The target is a DUF971 domain-containing protein from Pseudomonas. The site our nanobody approaches is a short helix with its neighbouring strands and loops.

Target sequence: MLASTSCTPLKVLTPRLADRLRVFNQCARTLQQMGVRLLRIEPMENSLTIEPAAGFKIVGTQPVTGYQRHPSAGSTRYVVQFQGVTLEWREPISATRPEDWAHSTVH

Starting nanobody: QVQLQESGGGLVQPGGSLRLSCAASGFTFSDNDMYWVRQAPEKGLEWVSVINADTGRAYYADSVKGRFTVSRDNAKNTLYLQMNSLKPEDAAQYYCAKIKGSDSESGGLVRGQGTQVTVSS

Every structure and every effect on binding here is computed rather than measured. Residues are numbered sequentially along each chain, not by an antibody scheme. Each variant is compared with the parent, the best design so far.

## N52D

The binder's Asn52, in CDR2, lies against target Glu91 and hydrogen-bonds to it. What happens with N52D? Predicted affinity decreases sharply, and the parent stays. No reliable binding pose emerges, possibly because a hydrogen-bond donor has become a negative charge that, in these surroundings, is poorly compensated beside the glutamate.

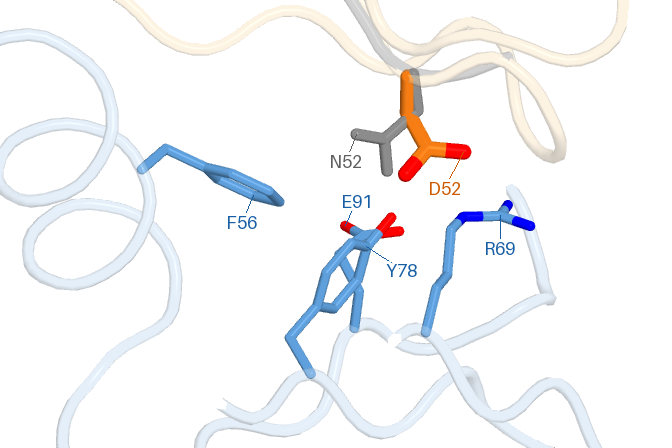
N52D on the parent's pose, with the old side chain gray, the new one orange, and target Arg69, Tyr78 and Glu91 blue. Only one of the repeated predictions is pictured each time, with dashes for its possible hydrogen bonds; the text goes by what most predictions agree on, which may be fewer bonds.

## I99P

In CDR3, binder Ile99 touches target Val59 and Tyr67. How does the loop take I99P? The predicted effect is positive, and this variant becomes the parent. Proline keeps only the Tyr67 contact, but binder Asp33 and Tyr35 gain hydrogen bonds to that tyrosine. The compact, rigid ring may let these neighbours settle into place.

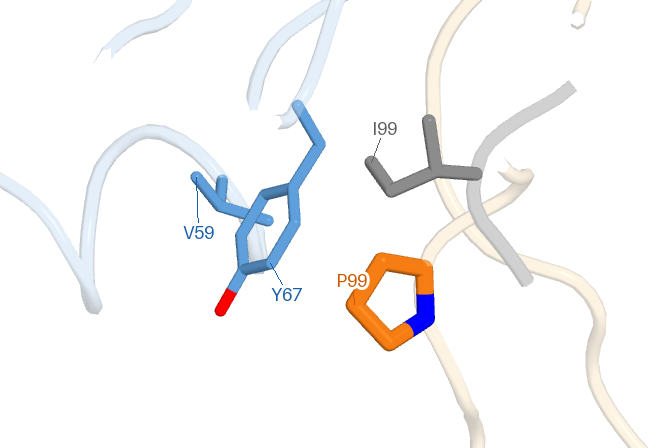
I99P beside target Val59 and Tyr67.

## D54Y and Y59W

In CDR2, binder Asp54 forms a salt bridge with target Arg69, while binder Tyr59 covers target Pro52, Ala53, Phe56 and Glu91, hydrogen-bonding to the last. What do D54Y and Y59W do together? They are predicted to be neutral and are not kept. Tryptophan reproduces the tyrosine's contacts, the new Tyr54 rests on target Arg69 and Pro71, and binder Tyr35 gains packing against target Tyr67. Added packing may offset the lost salt bridge.

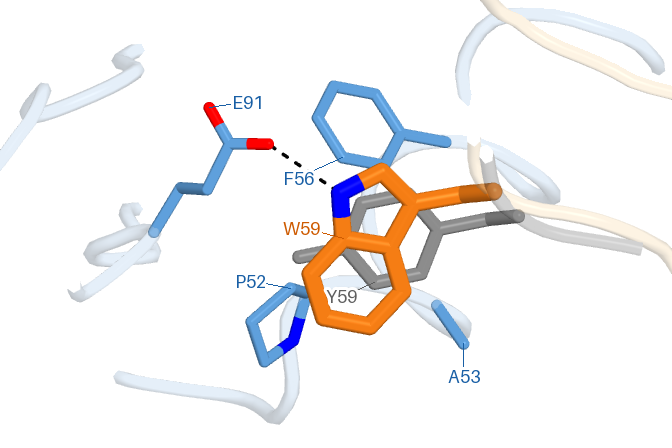
Y59W with target Pro52, Ala53, Phe56 and Glu91.

## D54A and Y59P

And if the same salt-bridging aspartate and helix-covering tyrosine undergo D54A and Y59P? The pair is predicted to be highly deleterious and is dropped. The complex has no dependable pose. Losing both a charge and an aromatic surface could explain this, as could proline distorting the strand, but the mutations cannot be separated.

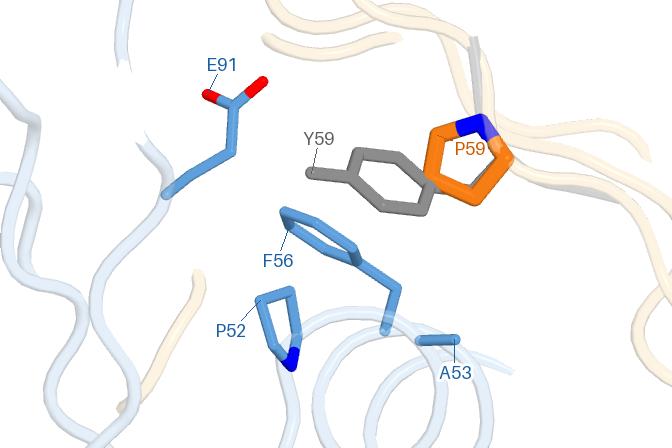
Y59P on the parent's pose, with target Pro52, Ala53, Phe56 and Glu91.

## R57I

Binder Arg57, in CDR2, makes a salt bridge to target Glu91 and a hydrogen bond to the backbone of target Pro92. What follows from R57I? It is predicted to be harmless, though no better, so the parent stays. Isoleucine only grazes those residues, suggesting that the arginine's polar bonds bring little net benefit.

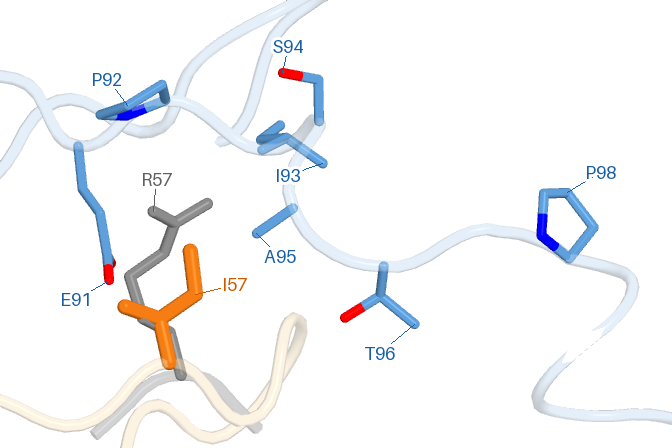
R57I near target Glu91, Pro92 and Ile93.

## D33F and G101Y

Binder Asp33, in CDR1, hydrogen-bonds to target Tyr67 and Tyr78 and pairs with Arg69, while Gly101 in CDR3 brushes target Tyr67. How do D33F and G101Y fare? They are expected to reduce affinity greatly and are discarded. Both rings meet target Tyr67, and the phenylalanine also reaches Phe56 and Tyr78. Yet the aspartate's polar bonds vanish, along with binder Tyr35's hydrogen bond to Tyr67 and some framework packing. Together, the rings seem a poor substitute for that network.

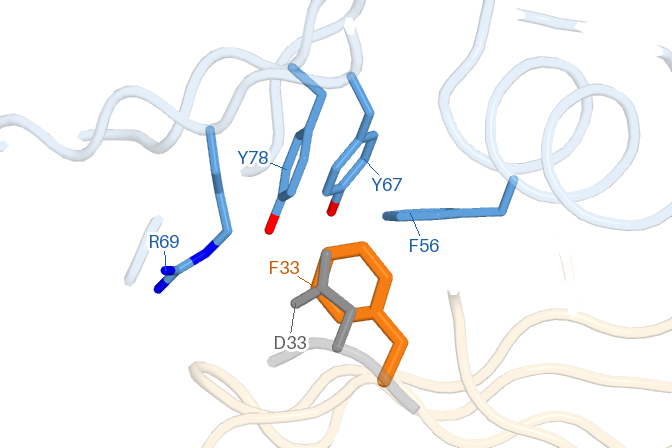
D33F among target Phe56, Tyr67, Arg69 and Tyr78.

## S106P

Binder Ser106, in CDR3, scarcely reaches target Thr65. Does S106P matter? Predicted affinity is essentially unchanged, and serine stays. Proline just skims target Val64, so this position probably contributes little either way.

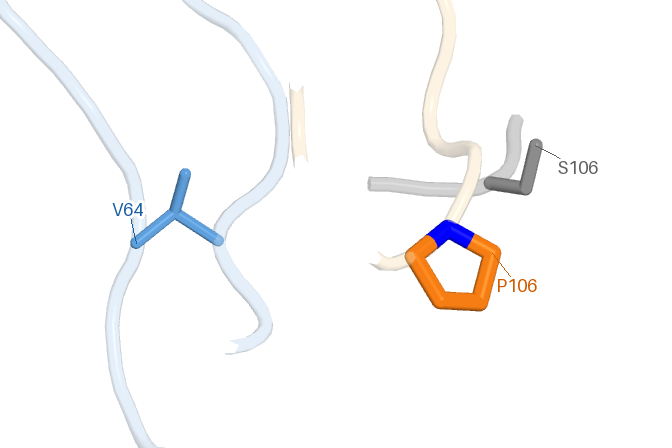
S106P near target Val64.

## N52D and R57I

Binder Asn52 and Arg57 both bond to target Glu91. What do you expect from N52D and R57I combined? Predicted affinity increases, and both are carried forward. Asp52 forms a salt bridge with target Arg69 and a hydrogen bond with Tyr78, although it remains near the like charge of Glu91. Ile57 lies against target Glu91 and Ile93, and binder Tyr59 loses its hydrogen bond to Glu91.

Neither mutation helps alone. Perhaps removing the arginine frees the glutamate to accommodate the aspartate, though the lone N52D variant also lacks Pro99.

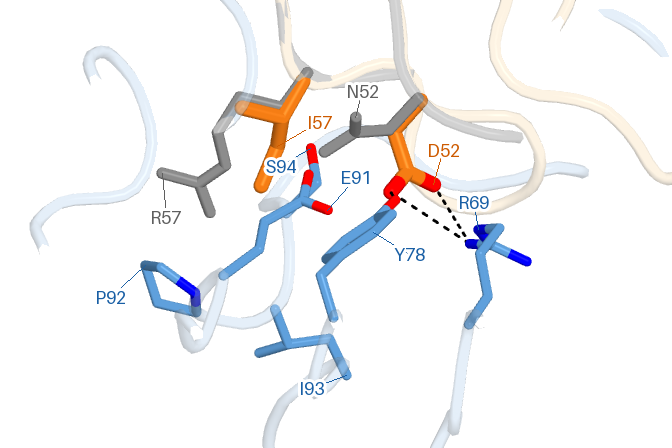
N52D and R57I, with the old binder laid onto the new pose, near target Arg69, Tyr78, Glu91 and Ile93.

## A53Q

Next along CDR2, binder Ala53 makes only glancing contact with target Arg69. What does A53Q change? It is expected to enhance affinity and joins the parent. Glutamine lies against the arginine, and binder Trp47 gains contact with the target's own Ala53. The longer side chain probably supplies surface that alanine cannot.

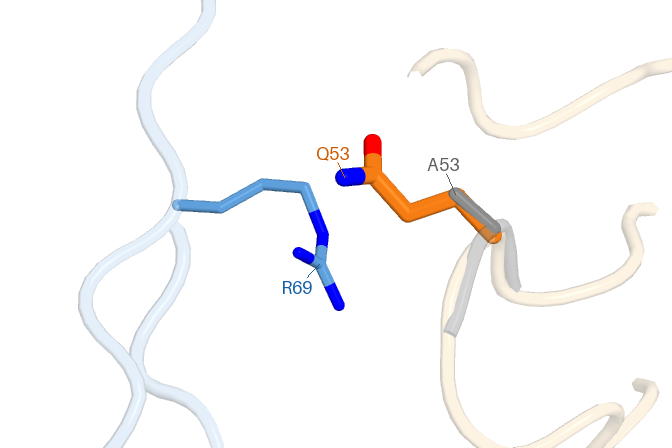
A53Q beside target Arg69, with the old binder laid onto the new pose.

## A58V

Binder Ala58, also in CDR2, has no consistent target contact. Would A58V make a difference? The predicted effect is neutral, so alanine remains. Valine likewise finds no lasting partner, which probably explains the result, and losing binder Trp47's contact with target Ala53 has no evident cost.

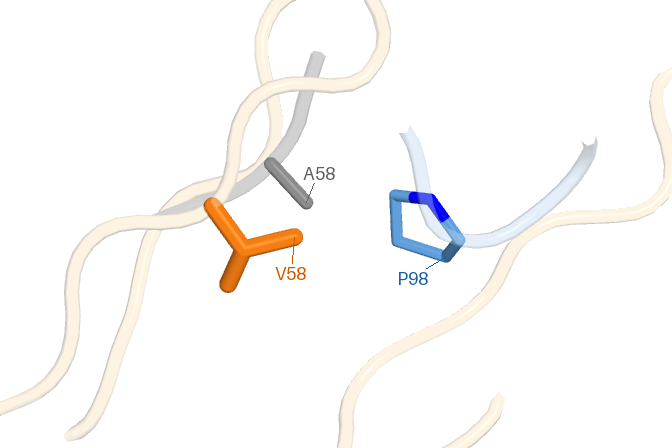
A58V with target Pro98.

## L109S

In CDR3, binder Leu109 rests on Val59 and Gly60 of the target helix. What comes of L109S? It is predicted to be harmful, and leucine is retained. Serine hardly reaches Val59, and binder Asp33 loses its hold on target Tyr78. New contacts from binder Leu45 and Tyr59 apparently cannot replace the hydrophobic cover.

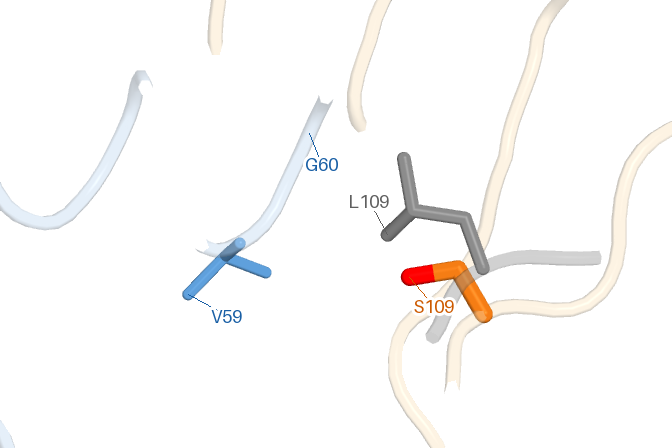
L109S beside target Val59 and Gly60.

## D52N

Binder Asp52 bonds to target Arg69 and Tyr78 while sitting near the negative Glu91. Which way does the reversal, D52N, go? The predicted effect is negative, so aspartate stays. Asparagine hydrogen-bonds to Tyr78 and Glu91 but gives up the salt bridge. In this parent, attraction to the arginine seems to outweigh repulsion from the glutamate.

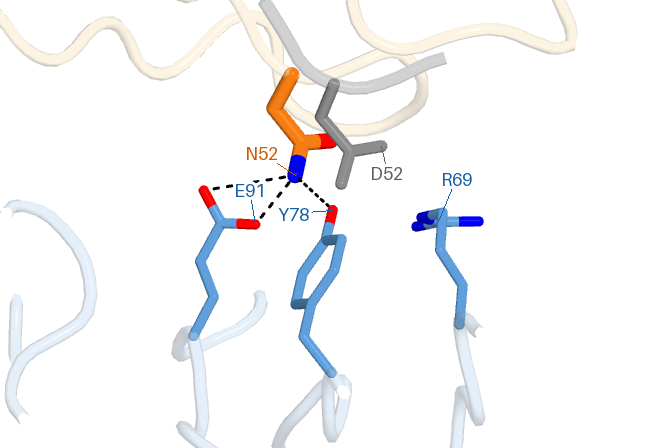
D52N among target Arg69, Tyr78 and Glu91.

## T55N

Binder Thr55, in CDR2, lightly touches target Glu91 and Ile93. What about T55N? Predicted affinity holds about level, and the parent is unchanged. Asparagine grazes Ile93. Binder Asp52 loses its bonds to target Arg69 and Tyr78, while binder Gln53 gains one to Arg69. These contacts do not readily explain the even outcome.

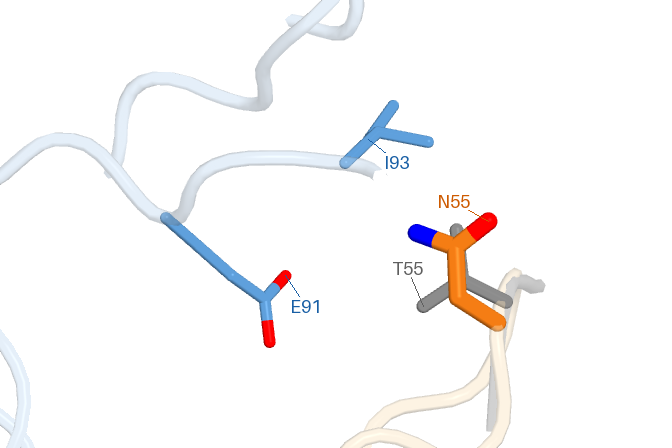
T55N near target Glu91 and Ile93.

## V50D and S104M

Binder Val50, in CDR2, sits against target Phe56, and Ser104 in CDR3 skims target Thr65. What results from V50D with S104M? The predicted effect is strongly negative, and neither is kept. No trustworthy pose is found. Burying a charge against phenylalanine is the likelier cause, though this variant does not isolate it.

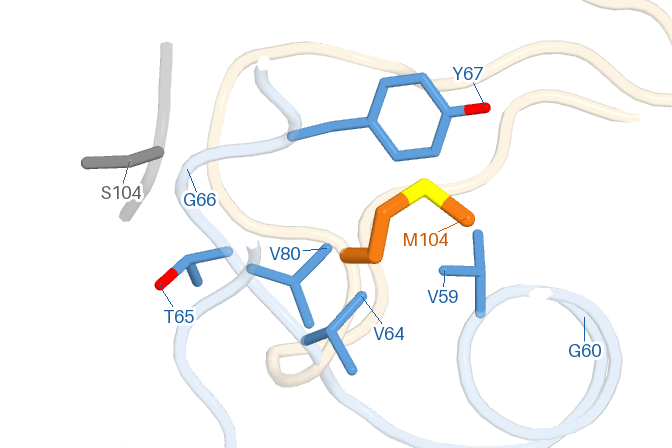
S104M on the parent's pose, near target Val64, Thr65 and Tyr67.

## S104T

Take binder Ser104 alone, with its faint contact to target Thr65. How does S104T fare? It is predicted to be neutral and is not adopted. Threonine makes no persistent contact, suggesting a peripheral position, although that says little about the larger methionine.

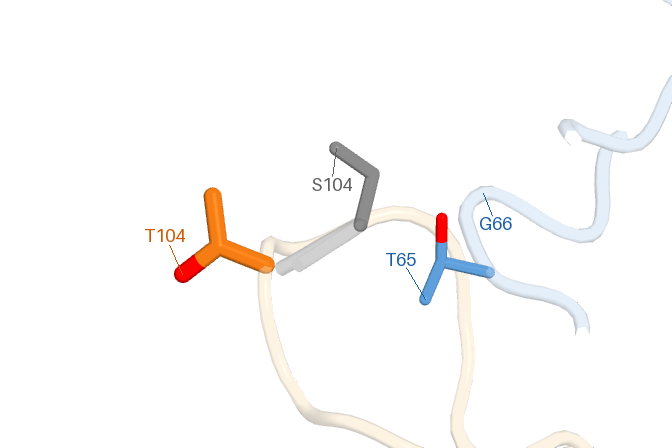
S104T near target Thr65 and Gly66.

## G107S and L109R

In CDR3, binder Gly107 brushes target Val64 and Thr65, and binder Leu109 covers target Val59 and Gly60. Where do G107S and L109R lead? Predicted affinity decreases steeply, and the parent stands. The pose shifts: serine has no stable contact, while arginine hydrogen-bonds to the backbone of target Val59 and Gln62. As with L109S, binder Asp33 lets go of target Tyr78. Losing leucine plausibly contributes, but so might losing glycine's flexibility.

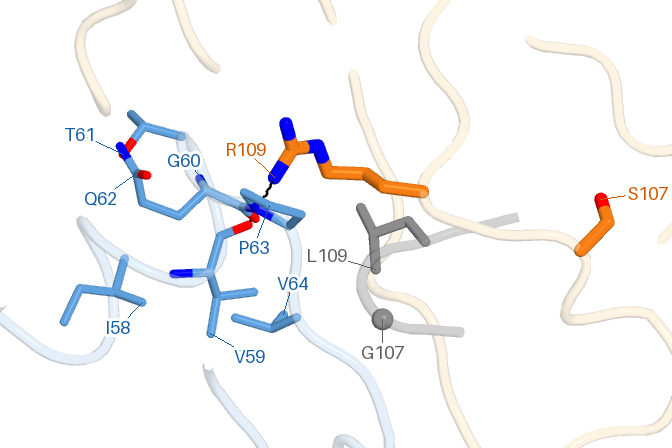
G107S and L109R near target Val59, Gly60, Gln62 and Val64.

## What the target wants

The best design carries N52D, A53Q, R57I and I99P. Its predicted affinity is far above the start's, and its interface is modelled with confidence.

Final sequence: QVQLQESGGGLVQPGGSLRLSCAASGFTFSDNDMYWVRQAPEKGLEWVSVIDQDTGIAYYADSVKGRFTVSRDNAKNTLYLQMNSLKPEDAAQYYCAKPKGSDSESGGLVRGQGTQVTVSS

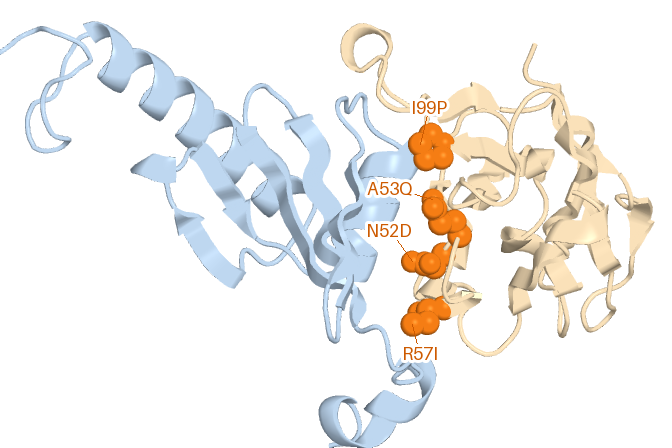
The final complex, with the target pale blue, the binder pale orange and the mutated side chains as orange spheres.

The predictions favor hydrophobic and aromatic cover over the target helix, around Phe56, Val59 and Gly60. Binder Tyr35, Val37, Trp47, Val50, Tyr59 and Leu109 supply it, and tryptophan appears tolerable at binder position 59, at least alongside D54Y.

Around target Tyr67, Arg69 and Tyr78, they favor a polar network. Binder Asp33, Asp52 and Asp54 pair with the arginine, Gln53 lies against it, and a compact Pro99 accompanies hydrogen bonds to target Tyr67. The benefit of binder Asp52 depends on context, appearing in designs that also have Ile57 and Pro99.

The predictions argue against polar replacements for binder Leu109. On the weaker evidence of paired mutations, they also disfavor a charge at binder position 50, a bulky ring at 33 and proline at 59. The single mutations tried at binder positions 55, 58, 104 and 106, which have little or no contact with the target, offer no predicted gain.